The starting design is a 66-residue minibinder that lays its helix in a cleft of bacterial dihydrofolate reductase, with its strands along the rim.

Target: MNVTLIAAMAENRVIGKDNQLIWHFPEDLKHFKHLTSGHHVIMGRKTFESVGRPLPNRTNIIITRQTDYKAEGCLIAHSIEEALAMVKDDEQPFIVGGAEIYKQALAFADGIELTIIHGKYEGDSYFPEFDLSIWKLARGEKKEADARHIHPYEFLTYKKIVSN

Starting binder: QEPKIRIEPFDDYIFTFVEFGDKLYVFARDKYGNVEEMPMKRKFVNMRTLRLVEVILLEILEEENQ

Here is the predicted structure of the unmutated complex.
């Protein structure tokens, strides 16, 4: 099982700012859809409630501290470990945020699929810093700005170095 | 107040974003004219949550065409 965080962030690590439609990057949408297609997803309660529906044709796990929380079409977990036990039949489950869930999940993750938008934004939500001595860049793909992408951007794949 | 509308092509789909009141309405139309729609509260919209909504709409439309 290759537990993978997937996120898009600005140069200053912002992953969101409430009440703004900040970025529509069609190539990032395509990239995200391609990578997550056919894989189970894990998200925090606030992310699920912002979206309102589960992704179709896969297991959706919602992580929350609320012991009696329910969401139609979803499974509920109270820890990253519990969530991962629910998706063990997937070779690559994806963690799709938000910020607190990314932070908690880093200790359990095997990979990070990260889109860097080469711009700086004020925001209230950030992707966690991660230790580059244990996370190695395995693949990178740089993209130029164009008529539909107001900033240059990159798709980066990090893999955790197995220490023994 | 008047809605703000933005139209974005995406491969064989068209997204329409309608900001009205405290909501963002996200529509996706496929090449056959089928339309799916999801509302979002504007205060929770960011690139991450929007991206999830867009994938949901695309995958629902793909299923309808199986």
């Amino acid at each position: 099982m290759n537990v993978t965080l997937i996120a898009a962030m600005a140069e200053n690590r912002v992953i969101g700012k409430d009440n703004q439609l900040i970025w529509h990057f069609p190539e990032d949408l395509k990239h995200f859809k391609h990578l997550t297609s056919g894989h189970h997803v894990i998200m925090g309660r606030k992310t699920f409630e912002s979206v309102g529906r589960p992704l179709p044709n896969r297991t959706n796990i919602i992580i929350t501290r609320q012991t009696d929380y329910k969401a139609e079409g979803c499974l509920i977990a109270h820890s990253i470990e519990e969530a991962l036990a629910m998706v063990k039949d997937d070779e690559q489950p994806f963690i799709v945020g938000g910020a607190e869930i990314y932070k908690q999940a880093l200790a359990f993750a095997d990979g990070i699929e990260l889109t860097i938008i080469h711009g700086k934004y004020e925001g209230d939500s950030y992707f966690p810093e991660f230790d580059l001595s244990i996370w190695k860049l395995a693949r990178g793909e740089k993209k130029e700005a164009d008529a539909r992408h107001i900033h240059p951007y990159e798709f980066l794949t990090y893999k955790k170095i197995v220490s023994n | 107040q008047e809605p703000k509308i933005r139209i974005e092509p995406f491969d064989d789909y068209i997204f329409t974003f309608v900001e009205f009141g405290d909501k963002l309405y996200v529509f996706a139309r496929d090449k056959y004219g089928n339309v799916e729609e999801m509302p979002m509260k504007r205060k929770f919209v960011n690139m991450r949550t929007l991206r999830l909504v867009e994938v949901i709409l695309l995958e629902i439309l793909e299923e309808e065409n199986q």

Nothing here is measured: every structure is predicted, and every outcome is computed from the modelled interface.

Early in the binder's helix, Met47 rests against target Ala8, Trp23 and Ile117, while Arg51 forms a salt bridge with target Asp28. Binder Leu52, Val55 and Ile56 cover a hydrophobic patch that includes target Phe32, Val51 and Leu55. Binder Asp11, Glu59 and Glu62 pair with target Lys30, Arg58 and Lys33, respectively. Each round mutates the template, meaning the best design so far.

Round 1 makes R42S, R48T and E54M. Binder Arg42 grazes target Asn19 and Gln20, Arg48 hydrogen-bonds to target Thr47 and leans on Tyr102, and Glu54 hydrogen-bonds to target His24 and touches Leu29. In this model, the mutations appear to leave the binder far worse at binding the target. Ser42 reaches the backbone of target Ser50 and Val51, but Thr48 makes only glancing contact and Met54 keeps just Leu29. The lost hydrogen bonds may outweigh the new ones.

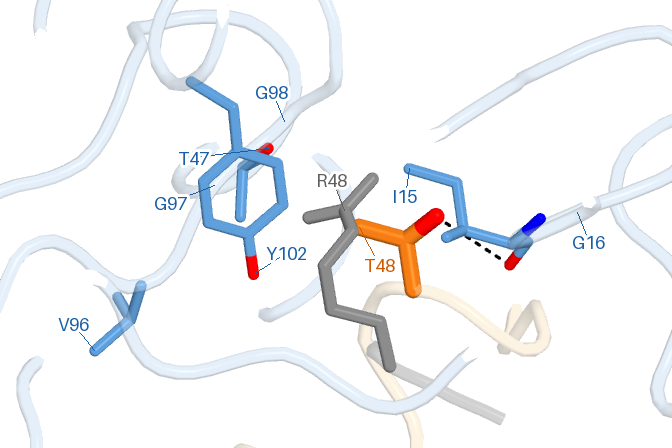
R48T, with the old side chain in gray, the new one in orange, and target residues including Ile15, Thr47 and Tyr102 in blue. Only one of the repeated predictions is pictured each time, with dashes for its possible hydrogen bonds; a bond that most other predictions lack is treated as absent in the text.

Round 2 makes R42K, L52M and V55I. Binder Arg42 is peripheral, Leu52 sits against target Phe32, Val51 and Val96, and Val55 against target Phe32 and Lys33. The predicted effect is strongly unfavorable for binding. Lys42 finds no lasting partner and Ile55 adds target Leu29 and Leu55, while Met52 leaves Phe32 and gains target Met43, Thr47 and Leu55. Broader contact may come at the cost of a snug fit.

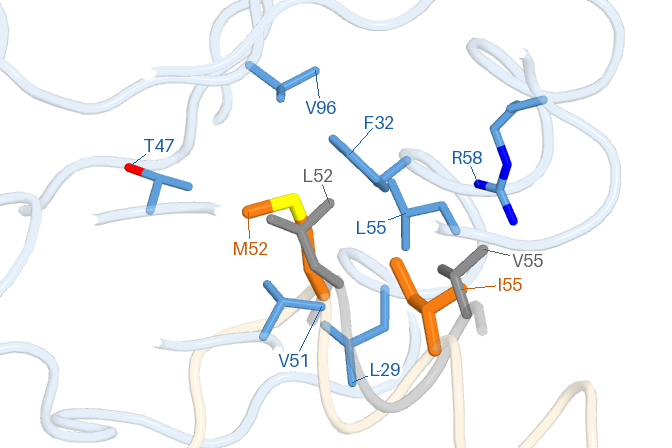
L52M and V55I among target Leu29, Phe32, Val51 and Leu55.

Round 3 makes F10Y, F44N and R48E. Binder Phe10 lies on target Pro26, Leu29 and Lys30, Phe44 on target Ser50, and Arg48 meets target Thr47 and Tyr102. Predicted affinity improves over the template, and all three mutations are carried forward. Tyr10 and Asn44 keep the same partners. Glu48 touches target Ala7 and hydrogen-bonds to Tyr102 and the Ala8 backbone. It may fit this pocket better than the longer arginine, though its contribution is not isolated.

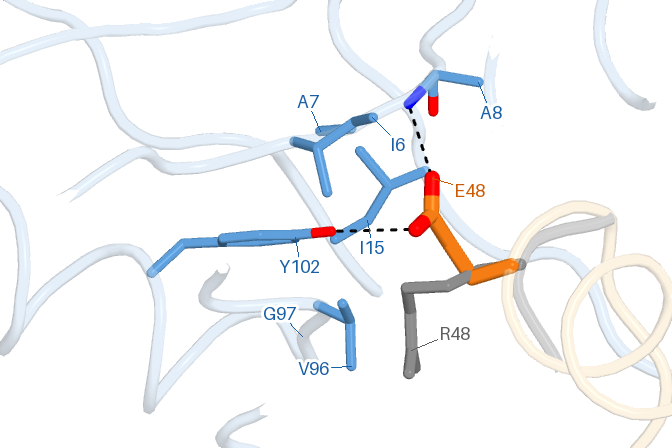
R48E beside target Ala7, Ala8 and Tyr102.

Round 4 makes E8R, E54Q and E63D. Binder Glu8 rests on target His24, Glu54 hydrogen-bonds to that histidine, and Glu63 to target Asn57. The computed call on binding is favorable, and this variant becomes the template. Those contacts persist, and Gln54 adds a hydrogen bond to the backbone of target Trp23. Binder Arg6 and Phe17 now reach target Ile22, and the Pro9 backbone bonds to target His24. An amide can donate a hydrogen bond where a carboxylate cannot, which may help settle the binder against this target loop, but the gain belongs to the whole set.

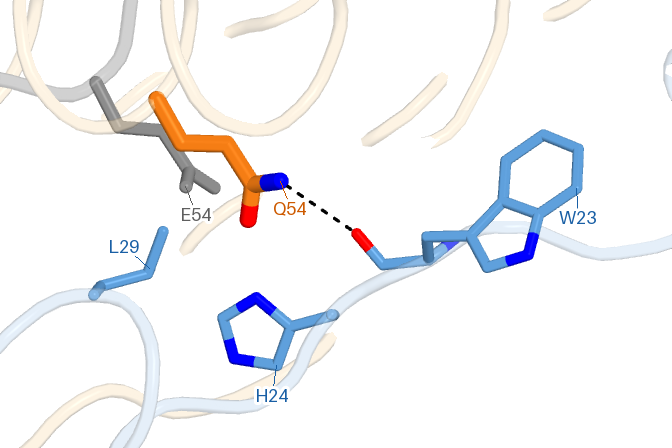
E54Q with target Trp23, His24 and Leu29.

Round 5 makes N46W, R51K and Q54N. Binder Asn46 touches target Ile15, Arg51 bonds to target Asp28 and Thr115, and Gln54 to target Trp23 and His24. The thing to know is that the modelled interaction weakens sharply. The variant cannot be placed reliably, so its contacts are unknown. Lysine lacks arginine's spread of donors, asparagine has less reach than glutamine, and tryptophan adds bulk; any of these could matter.

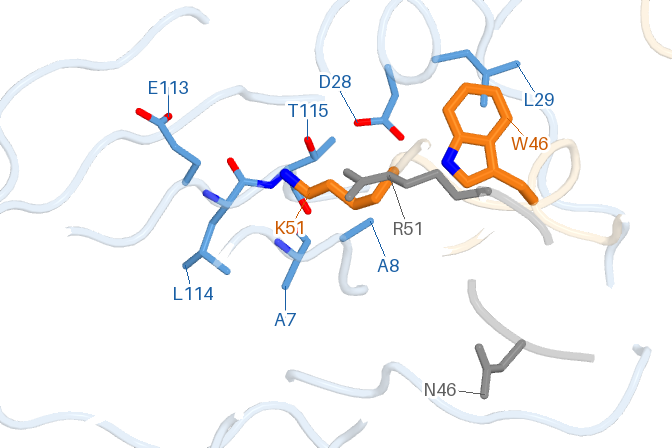
R51K and N46W laid onto the template's pose, with target Ala8, Asp28 and Thr115.

Round 6 makes P9K, D11Y and L58E. Binder Pro9 contacts target His24 and Arg148, Asp11 pairs with target Lys30, and Leu58 skims target Leu29 and Lys33. Given these mutations, the variant is expected to fall far short of the template in binding. No dependable arrangement emerges. Removing the charge opposite Lys30, or proline's backbone restraint, may contribute.

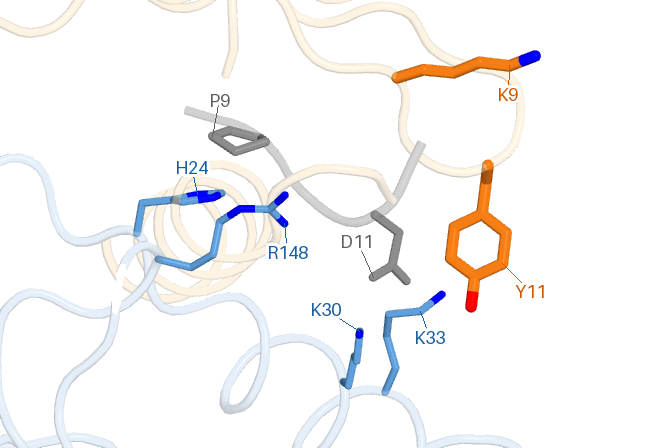
D11Y and P9K overlaid on the template's pose, near target His24, Lys30 and Arg148.

Round 7 makes M47W, E48F and I56F. Binder Met47 nestles among target Ala8, Met9, Ala10, Trp23 and Ile117, Glu48 bonds to target Ala8 and Tyr102, and Ile56 covers target Pro54 through Pro56. In this model, the binder appears much worse at binding. Trp47 gains target Phe25 but loses Met9, Ala10 and Ile117. Phe48 moves to target Thr47 and Val96 through Gly98, and Phe56 shifts toward target Val51 and Arg53. The rings may be too bulky for the helix to seat as before.

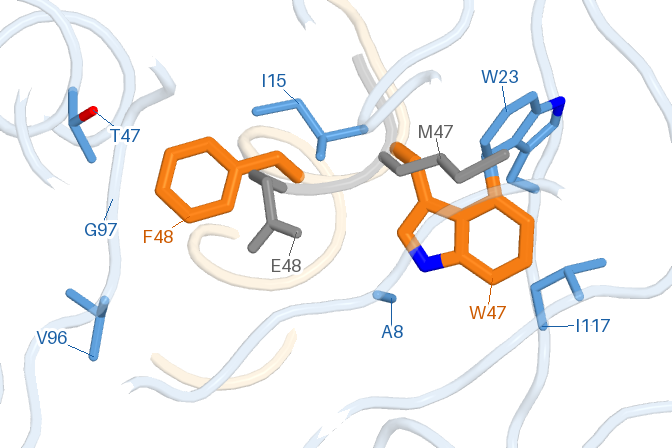
M47W and E48F among target Ala8, Trp23, Val96 and Ile117.

Round 8 makes D11E, E48F and V55W. Binder Asp11 pairs with target Lys30, Glu48 bonds to target Ala8 and Tyr102, and Val55 fits among target Leu29, Phe32, Lys33 and Leu55. The computed effect is strongly unfavorable for binding. The binder's position is unresolved, although crowding by the large rings is a plausible cause.

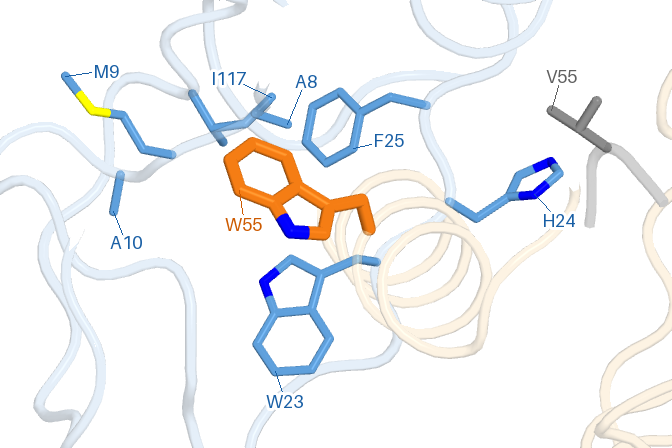
V55W laid onto the template's pose, with target Ala8, Trp23 and Phe25.

Round 9 makes F17P, L58T and D63L. Binder Phe17 lies on target Ile22 and His24, Leu58 brushes target Leu29 and Lys33, and Asp63 hydrogen-bonds to target Asn57. Predicted affinity is greatly diminished versus the template. There is no trustworthy placement to inspect. Proline lacks a backbone NH and could disrupt the binder's second strand, besides removing an aromatic contact.

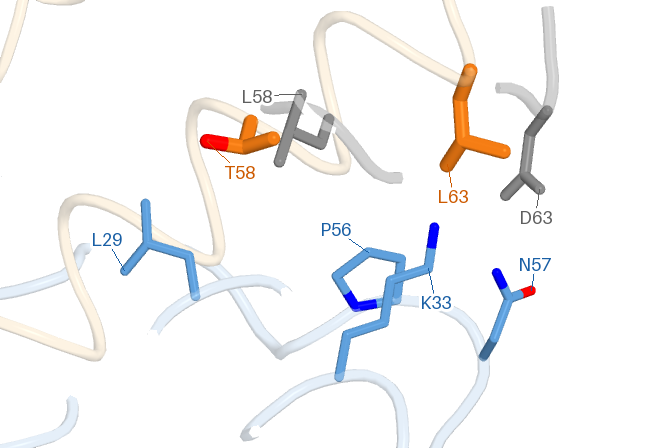
D63L and L58T with target Leu29, Lys33, Pro56 and Asn57.

Round 10 makes P9N, M40H and D63P. Binder Pro9 meets target His24 and Arg148, Met40 grazes target Ser50, and Asp63 bonds to target Asn57. Evaluated for binding, the set receives a strongly unfavorable prediction. Asn9 keeps the backbone bond to His24 but loses Arg148, His40 bonds to the backbone of target Gly52, and Pro63 has no stable partner. Binder Glu48 also loses target Ala7 and Ala8, suggesting that the disturbance spreads along the helix.

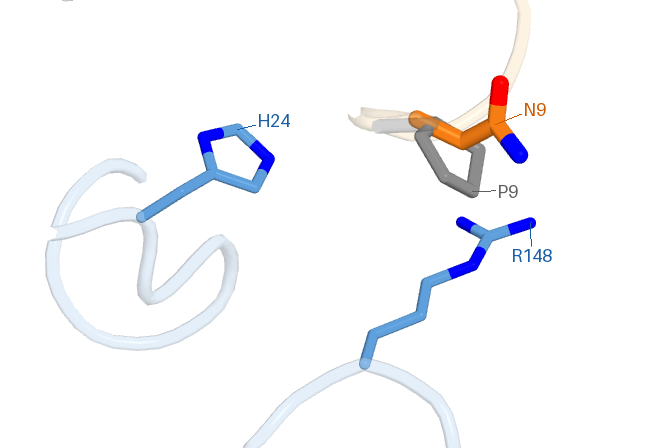
P9N beside target His24 and Arg148.

Round 11 makes L24P, L50A and L52M. Binder Leu24 and Leu50 both touch target Ile22, with Leu50 also on target Trp23, and Leu52 meets target Phe32, Val51 and Leu55. The main finding is a much weaker predicted interaction. Pro24 disengages, Ala50 only skims target Leu21, and Met52 again leaves Phe32. Binder Arg6 and Phe17 lose Ile22 too, so the likely costs include the packing around that target residue.

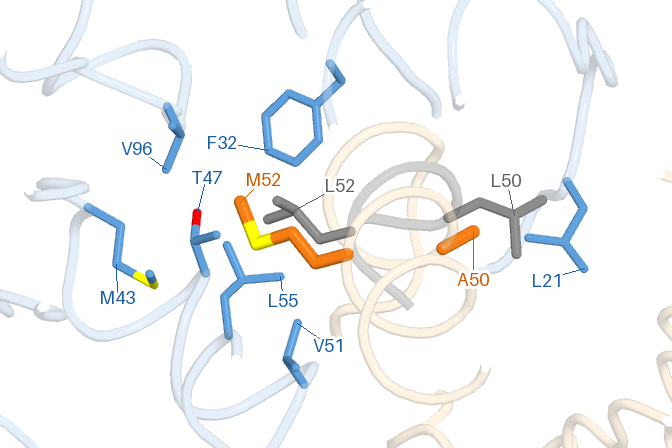
L52M and L50A with target Leu21, Phe32, Val51 and Leu55.

Round 12 makes M47L, E48T and R51K. Binder Met47 fills the pocket by target Trp23 and Ile117, Glu48 bonds to target Ala8 and Tyr102, and Arg51 to target Asp28 and Thr115. The variant is expected to bind far less well than the template. Its placement is uncertain. Each mutation shortens a side chain in the cleft, which may loosen the helix's hold.

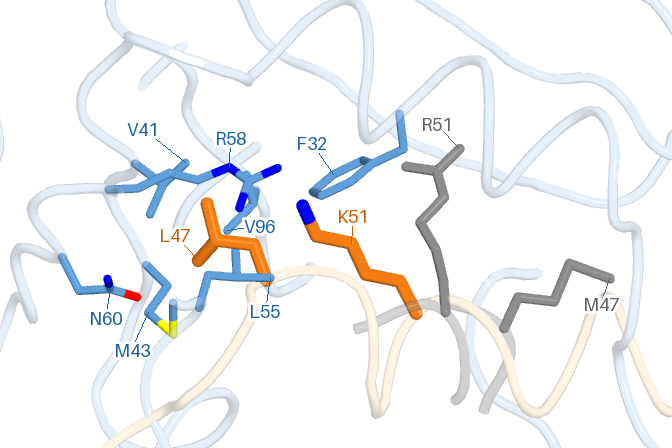
M47L and R51K overlaid on the template's pose, with target Phe32, Met43 and Leu55.

Round 13 makes R8E, L24H and E59R. Binder Arg8 rests on target His24, Leu24 on target Ile22, and Glu59 forms salt bridges with target Lys33 and Arg58. In this model, the mutations appear to leave a far poorer binder. No clear bound position results. Arg59 would face positive charges, so repulsion is a reasonable suspect, as is polar His24 on the binder replacing a hydrophobic contact.

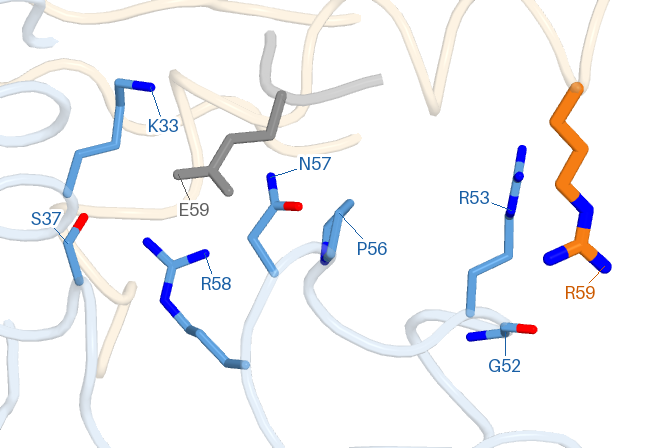
E59R laid onto the template's pose, near target Lys33, Asn57 and Arg58.

Round 14 makes R8L, V45A and R51E. Binder Arg8 touches target His24, Val45 brushes target Lys17 and Trp23, and Arg51 pairs with target Asp28. The predicted effect on binding is highly unfavorable. The complex is too uncertain to read, but an acid facing Asp28 probably turns attraction into repulsion.

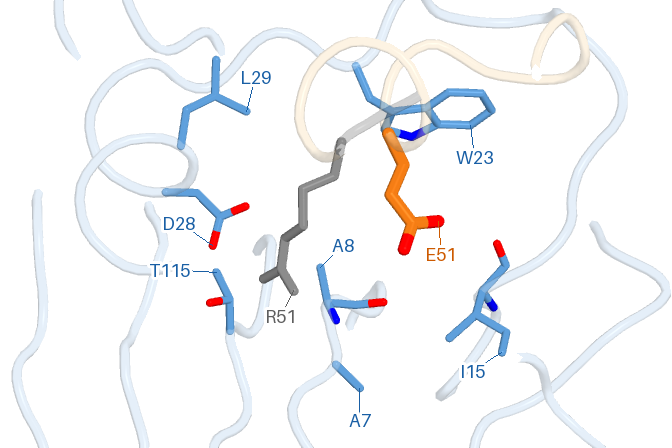
R51E overlaid on the template's pose, near target Ala8, Asp28 and Thr115.

Round 15 makes T49W, E59L and I60V. Binder Thr49 sits on target Ser50 and Val51, Glu59 pairs with target Lys33 and Arg58, and Ile60 grazes target Arg53 and Pro56. Computed affinity drops far below the template's. The binder has no reliable placement. Leucine cannot form the salt bridges, and tryptophan may not fit where threonine does.

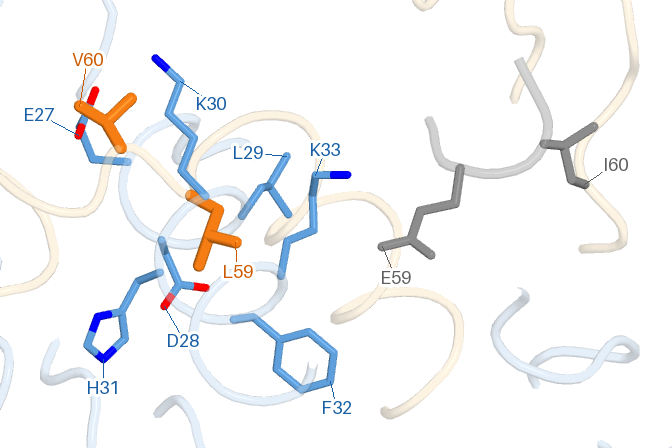
E59L and I60V laid onto the template's pose, with target Leu29, Lys30 and Lys33.

Round 16 makes R42L, E48L and E59D. Binder Arg42 skims target Asn19, Glu48 bonds to target Ala8 and Tyr102, and Glu59 to target Lys33, Asn57 and Arg58. The computed call on binding is about neutral, and the template stays. Leu42 has no lasting contact, Leu48 rests on target Thr47 and Gly97, and Asp59 keeps the salt bridges while losing Asn57. Unless the mutations offset one another, Glu48's hydrogen bonds seem dispensable, and charge seems to matter more than length at position 59.

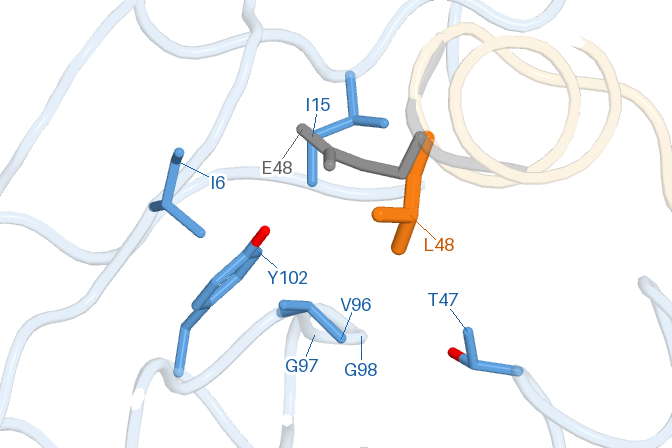
E48L beside target Thr47, Gly97 and Tyr102.

Round 17 makes M47L, L50I and L52F. Binder Met47 contacts target Ala8 through Ala10, Trp23 and Ile117, Leu50 meets target Ile22 and Trp23, and Leu52 meets target Phe32, Val51 and Leu55. The upshot is a weaker predicted interaction. Leu47 loses target Ala10 and Ile117, Ile50 loses target Ile22, and Phe52 trades target Leu55 for Thr47 and Val96. Binder Arg51 also drops its bond to target Thr115. All the replacements are hydrophobic, so shape is the likely issue.

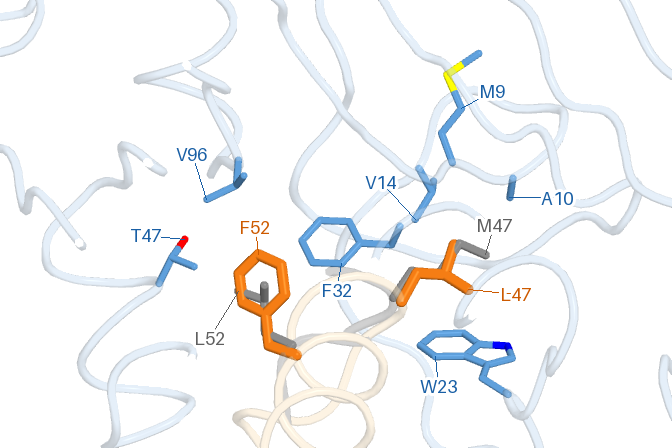
M47L and L52F among target Met9, Trp23, Phe32 and Val96.

The best design overall is the round 4 variant, which carries E8R, F10Y, F44N, R48E, E54Q and E63D. It is predicted to bind better than the start, and its interface is modelled with confidence.

Final binder: QEPKIRIRPYDDYIFTFVEFGDKLYVFARDKYGNVEEMPMKRKNVNMETLRLVQVILLEILEDENQ

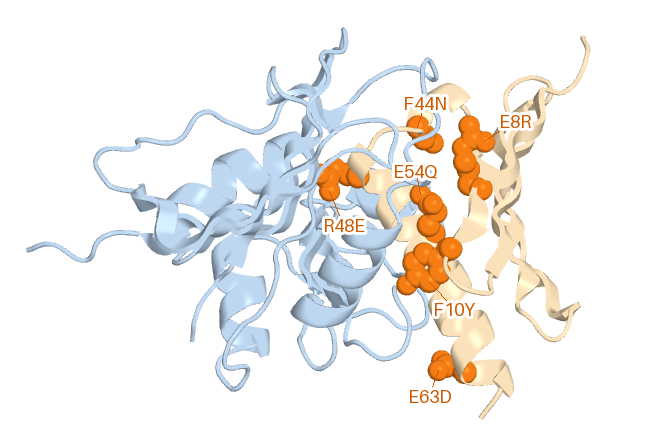
The final complex, with the target pale blue, the binder pale orange, and side chains that differ from the start as orange spheres.

Because the mutations come in groups, preferences at single positions remain inferences. The predictions favor a binder helix anchored by flexible, hydrophobic Met47 near target Trp23 and Ile117, and by Arg51 opposite target Asp28. Position 48 suits a medium-sized side chain: glutamate is retained and leucine appears tolerated, whereas threonine and phenylalanine occur only in much poorer variants. Aliphatic Leu52, Val55 and Ile56 suit the patch around target Phe32 and Leu55.

At the rim, the predictions favor binder Phe17, Leu24 and Leu50 around target Ile22, and Gln54 bonding to target Trp23 and His24. They favor acids facing target Lys30, Lys33 and Arg58, with either glutamate or aspartate at binder position 59. They argue against reversing the charge at 51 or 59, crowding the helix's contact face with large aromatics, shortening Met47 or Arg51, and introducing proline into the strands or helix.